Student: Which surface of the target, methylaspartate mutase from Marinobacter, does this 69-residue minibinder cover?

Target: MKKTCSKTVILGVAESDAHVVANKLIEARLEASGYEVVNLGACTPLSEFGQAYENHPESVAILIGTLNGHALQDLSDLLWMKQKFAVNCPVIVGGKLGLSPGKAQRVGQTLLNRGVDALINDIEDVLSYIQQGQYGLAKTG

Starting binder: MTEKQKQAVLKLLEIFIEEGKQGEYSKLELAAFQVGYSLIKQGYDTENIVNELYMYSPDFEIEAKRVLN

Tutor: It covers a helical patch of the target made of Val20, Val21, Ala22, Lys24 and Leu25, along with His19 in the adjoining loop. The binder meets it mainly with its second and third helices. All structures and binding effects here are computed, and none has been tested by experiment.

Student: With the starting binder as the current lead, what comes of changing its Val35 to Arg, Gly36 to Val and Glu52 to Gly?

Tutor: This mutant is predicted to weaken binding greatly, and it has no reliable docked position. In the lead, Val35 rests against the target's Val21, Lys24 and Leu25, Gly36 grazes Val21, and Glu52 hydrogen-bonds to the backbone of target residues 20 to 22. Glycine cannot replace those side-chain bonds, and the other substitutions may crowd a greasy patch, but their effects cannot be separated.

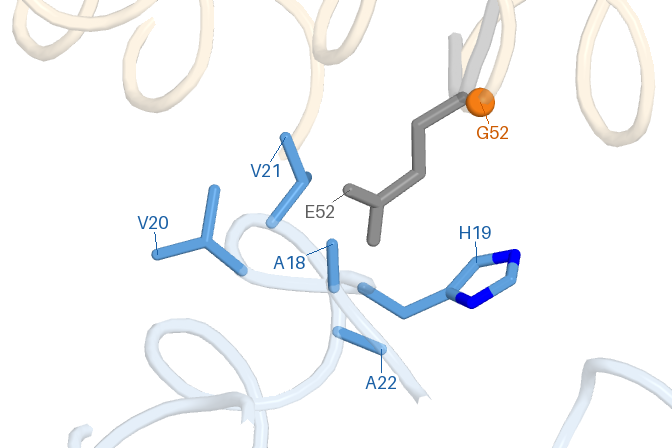
Glu52 to Gly, laid onto the earlier pose beside target residues Ala18 to Ala22, with the old side chain gray, the new orange and the target's residues blue. Each close-up shows one of several predicted models, with close polar atoms joined by dashes; some don't hold up in repeat predictions, and the text doesn't count them.

Student: What about Leu53 to Phe?

Tutor: The modelled interface deteriorates. Leu53, in the binder's third helix, touches the target's Val21, whereas phenylalanine keeps no consistent contact. A flat ring may fit here less easily than a branched chain.

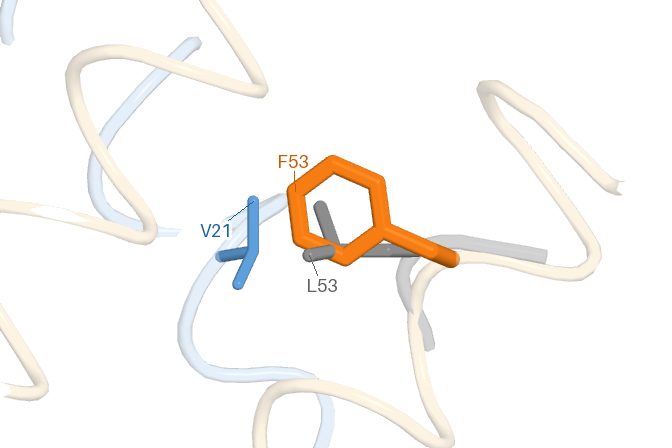
Leu53 to Phe, with the target's Val21.

Student: And Met55 to Phe, on the same helix?

Tutor: That is expected to hurt. The flexible methionine lies against the target's His19, and the stiffer ring gives up that contact.

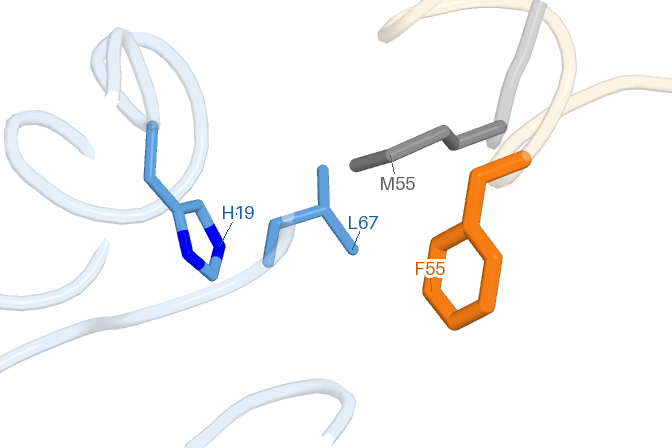
Met55 to Phe, with the target's His19 and Leu67.

Student: How do Ala31 to Trp, Val35 to Ile and Tyr56 to Ile fare together?

Tutor: They are far inferior by the score. Trp31 reaches the target's Leu25, Ala28, Arg29 and Ala32, and Ile35 keeps valine's partners. However, Ile56 only brushes the target's Val21, where tyrosine covered both Val21 and Leu25, and the binder's Leu39 loses the target's Lys24. New contacts at the edge apparently fail to repay losses at the centre.

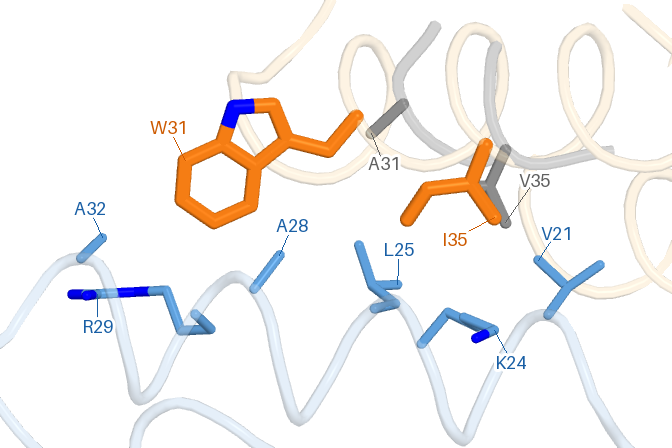
Val35 to Ile and Ala31 to Trp, with the target's Val21, Lys24, Leu25, Ala28, Arg29 and Ala32.

Student: What does Leu39 to Tyr do?

Tutor: It is predicted to weaken binding. Tyrosine meets the same target residues, Val20, Val21 and Lys24, but the binder's Val35 loses the target's Leu25. Perhaps the larger ring shifts the second helix, which carries both positions.

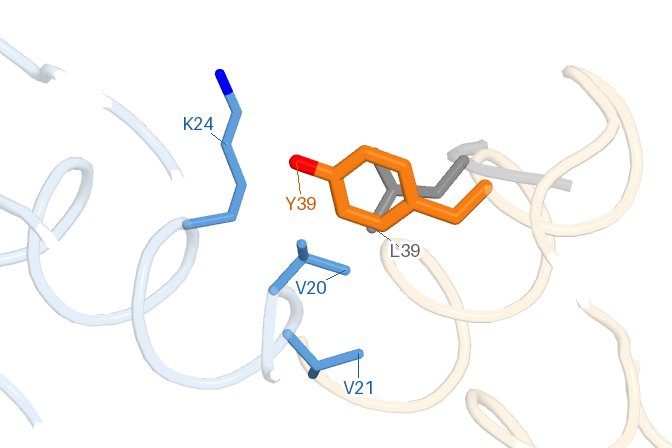
Leu39 to Tyr, with the target's Val20, Val21 and Lys24.

Student: How about Tyr44 to Glu, Met55 to Glu and Pro58 to Glu?

Tutor: The modelled interface improves, and this becomes the current lead. Glu55 still lies against the target's His19 and adds a hydrogen bond, a natural pairing of carboxylate and imidazole. Glu44, in a loop, has less contact with the target's Val20 than tyrosine had, and position 58 stays off the interface. Meanwhile the binder's Asn48 gains a hydrogen bond to the backbone of the target's Ala18, and its Ile49 reaches Val20. The credit belongs to the set.

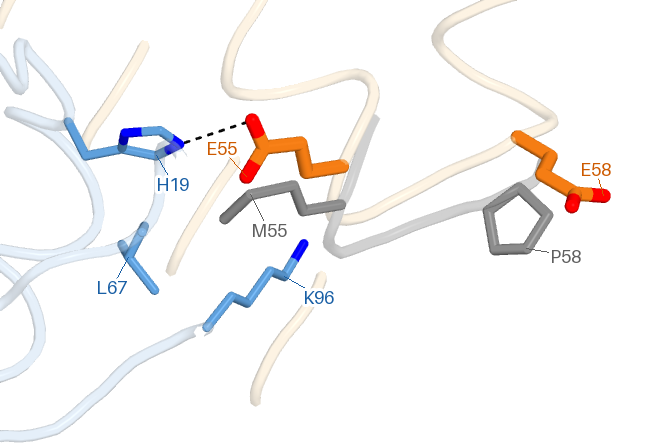
Met55 to Glu and Pro58 to Glu, with the target's His19, Leu67 and Lys96.

Student: What happens with Phe60 to Trp?

Tutor: Predicted binding is essentially unchanged, so the lead stays. Neither ring, on the binder's fourth helix, has lasting contact with the target.

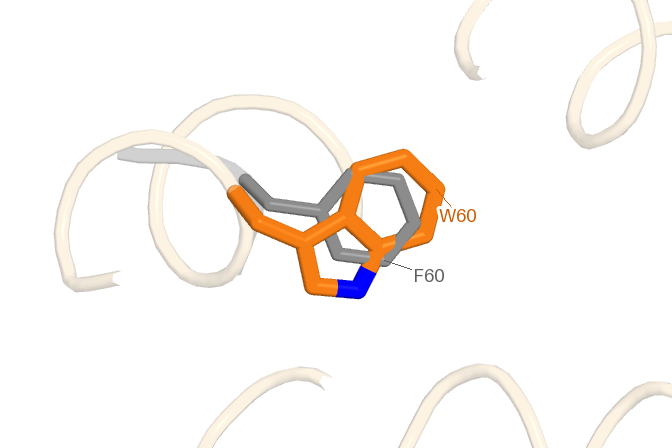
Phe60 to Trp, with no target residue near enough to draw.

Student: And Glu44 to Ala, Glu55 to Asp and Tyr56 to Leu?

Tutor: These are expected to hurt badly, and the placement of the binder becomes uncertain. Aspartate may be too short to reach the target's His19, and leucine may not span its Val21 and Leu25 as tyrosine does. Glu44 only grazed the target's Val20, though its share of the loss is unknown.

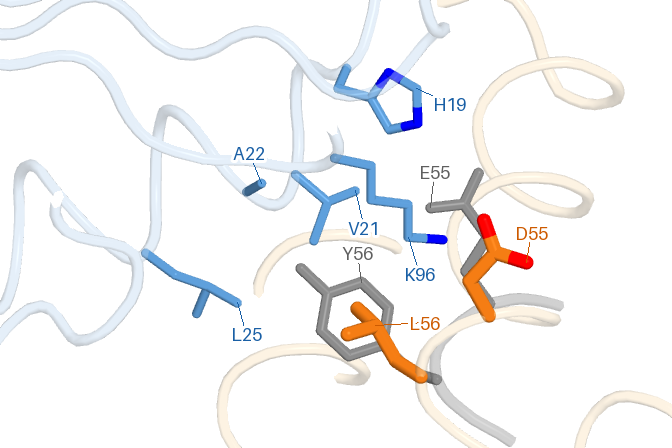
Tyr56 to Leu and Glu55 to Asp, with the target's His19, Val21, Ala22, Leu25 and Lys96.

Student: What of Leu28 to Glu, Glu52 to Leu and Glu55 to Lys?

Tutor: The modelled interface deteriorates sharply, leaving no trustworthy pose. Leucine's side chain cannot hydrogen-bond to the target's backbone as Glu52 does, and lysine reverses the charge beside the target's His19. Glu28 also puts a charge where leucine skimmed the target's Leu25. Any of these could contribute.

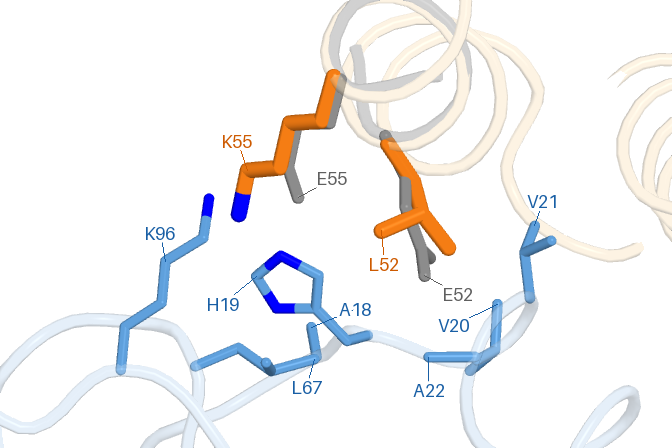
Glu52 to Leu and Glu55 to Lys, laid onto the earlier pose with target residues Ala18 to Ala22, Leu67 and Lys96.

Student: How does the mutant with Ser38 to Ala, Ile49 to Val and Glu55 to Tyr compare?

Tutor: It is inferior by the score. Tyr55 loses glutamate's hold on the target's His19, and Val49 only skims the target's Val20 and Val21, where isoleucine sat snugly. Position 38 makes no regular contact either way.

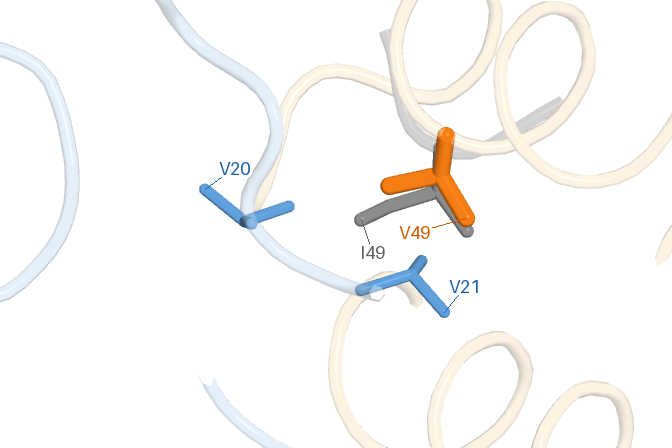
Ile49 to Val, with the target's Val20 and Val21.

Student: And Ile49 to Val alone?

Tutor: That is predicted to strengthen binding, and it becomes the current lead. Valine, one carbon smaller, again touches the target's Val20 and Val21 only lightly, so the contacts do not explain the gain. It does suggest that the previous loss came from the other substitutions, plausibly Tyr55.

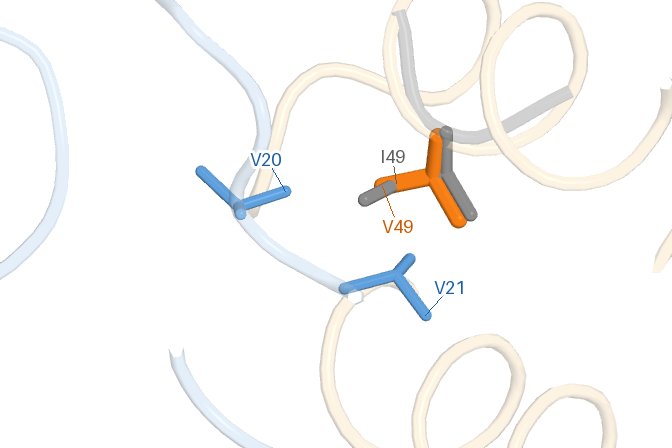
Ile49 to Val as a single substitution, with the target's Val20 and Val21.

Student: What about Glu24 to Phe?

Tutor: It is expected to hurt a great deal. Neither residue at this binder loop position engages the target, so the contacts offer no explanation. An effect on the binder's own fold is one possibility.

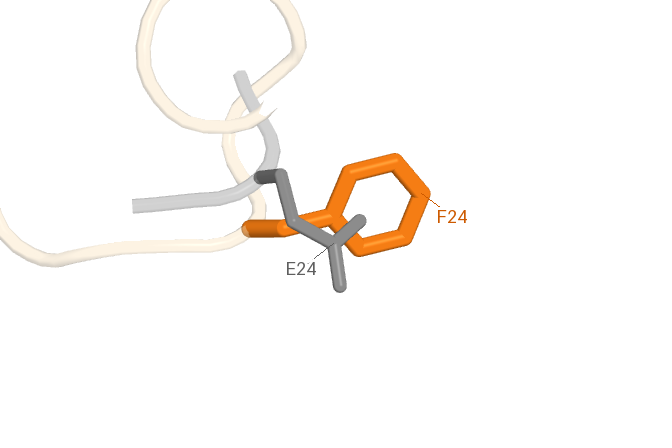
Glu24 to Phe, with no target residue near enough to draw.

Student: What follows from Ala31 to Pro, Glu55 to Arg and Tyr56 to Phe?

Tutor: The mutant is far inferior by the score and cannot be placed with confidence. Proline may disrupt the binder's second helix near the target's Leu25, and arginine replaces the acid that bonded to the target's His19. Phe56 keeps a ring but lacks the hydroxyl, whose importance this combination cannot reveal.

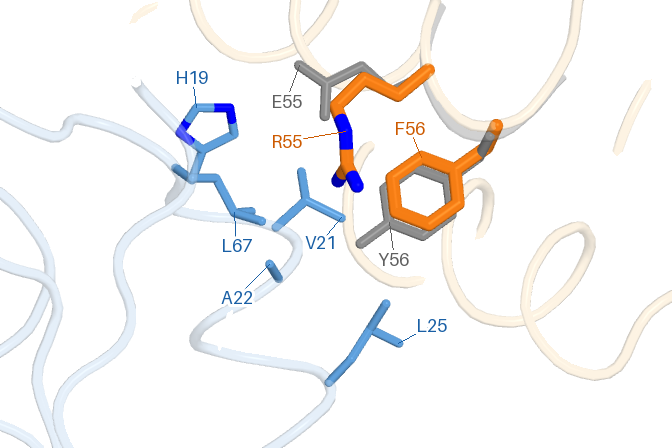
Tyr56 to Phe and Glu55 to Arg, with the target's His19, Val21, Ala22, Leu25 and Leu67.

Student: And Tyr54 to Lys?

Tutor: The score is about level, and the lead is kept. Although on the binder's third helix, neither side chain settles against the target.

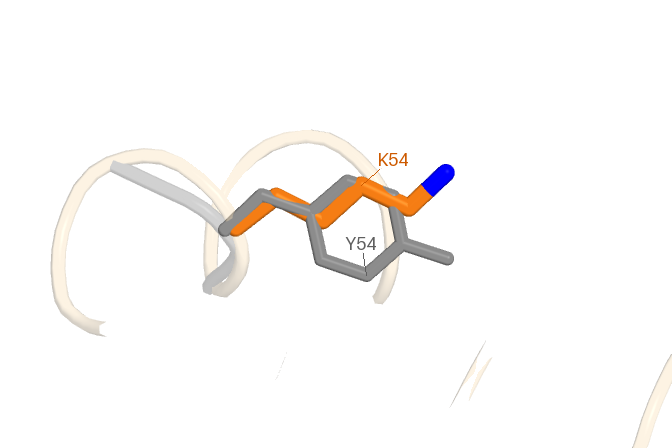
Tyr54 to Lys, with no target residue near enough to draw.

Student: How do Ala31 to Glu, Glu44 to Asp and Leu53 to Phe turn out?

Tutor: Together they are predicted to weaken binding severely. Glu31 presses on the target's nonpolar Leu25, while the binder's Tyr56 loses it, so a charge may be displacing a better partner. Asp44 drops the faint contact with the target's Val20. Phe53 keeps the target's Val21 this time, and Glu55 gains packing against His19, without rescuing the mutant.

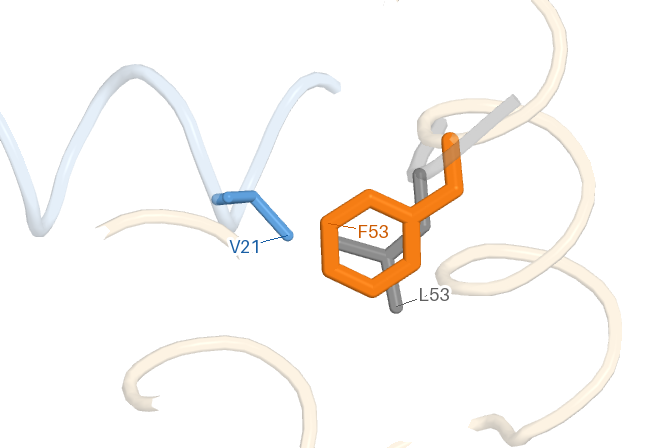
Leu53 to Phe, with the target's Val21.

Student: What does Ala32 to Thr do in the binder?

Tutor: The modelled interface deteriorates. Both residues just brush the target's Val21 and Leu25, but the binder's Tyr56 loses Val21. Threonine's branch may nudge that ring aside.

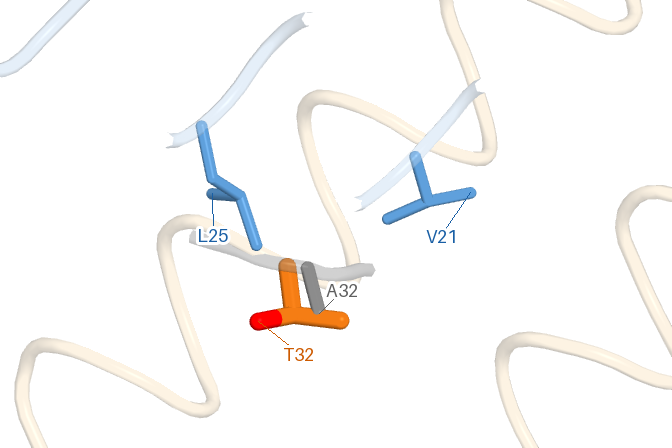
The binder's Ala32 to Thr, with the target's Val21 and Leu25.

Student: And Asn48 to Tyr?

Tutor: It is expected to hurt substantially. Asparagine, in the binder's third helix, hydrogen-bonds to the backbone of the target's Ala18, whereas tyrosine merely leans on that residue. Packing seems a poor replacement for the polar bond.

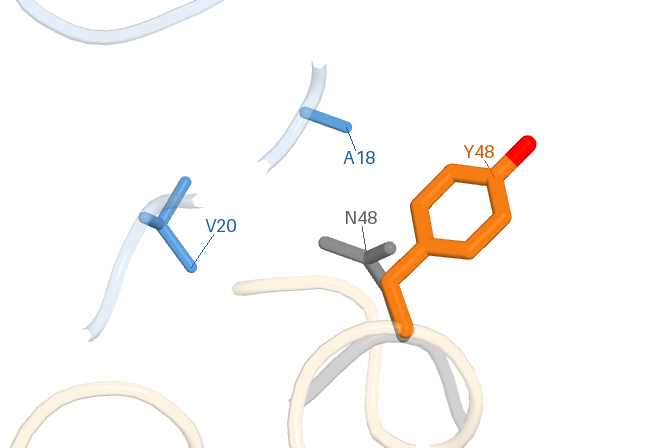
Asn48 to Tyr, with the target's Ala18 and Val20.

Student: Which design is best overall?

Tutor: The current lead, carrying Tyr44 to Glu, Ile49 to Val, Met55 to Glu and Pro58 to Glu. It is far superior to the start by the score, and its interface is predicted with confidence.

Final binder: MTEKQKQAVLKLLEIFIEEGKQGEYSKLELAAFQVGYSLIKQGEDTENVVNELYEYSEDFEIEAKRVLN

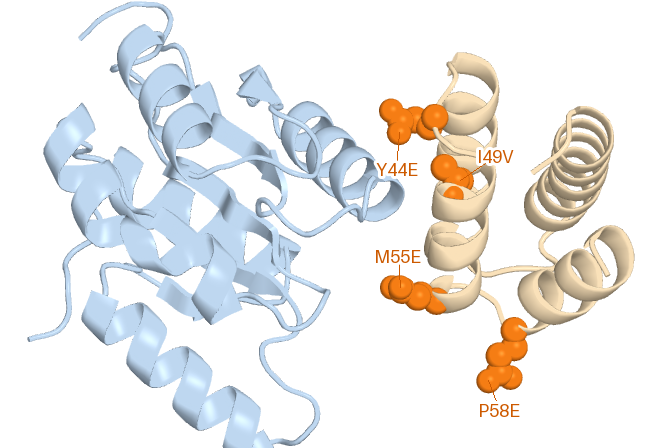
The final complex, with the target pale blue, the binder pale orange and side chains that differ from the start as orange spheres.

Student: So what does this target want from a binder?

Tutor: The predictions favor a close nonpolar fit around the target's Val20, Val21, Leu25 and the stalk of Lys24, supplied by the binder's Val35, Leu39, Leu53 and Tyr56, with small residues at 32 and 49. Beside it they favor hydrogen bonds from the binder's Asn48 and Glu52 to the target's backbone, and from Glu55 to its His19. The evidence for 35, 52, 56 and the glutamate at 55 comes from combined substitutions.

They disfavor aromatic rings at binder positions 39, 48, 53 and 55, and at 24 despite its lack of contact. Mutants that remove Glu52 or Tyr56, or put a positive charge at 55, all fare poorly, so these are best avoided too.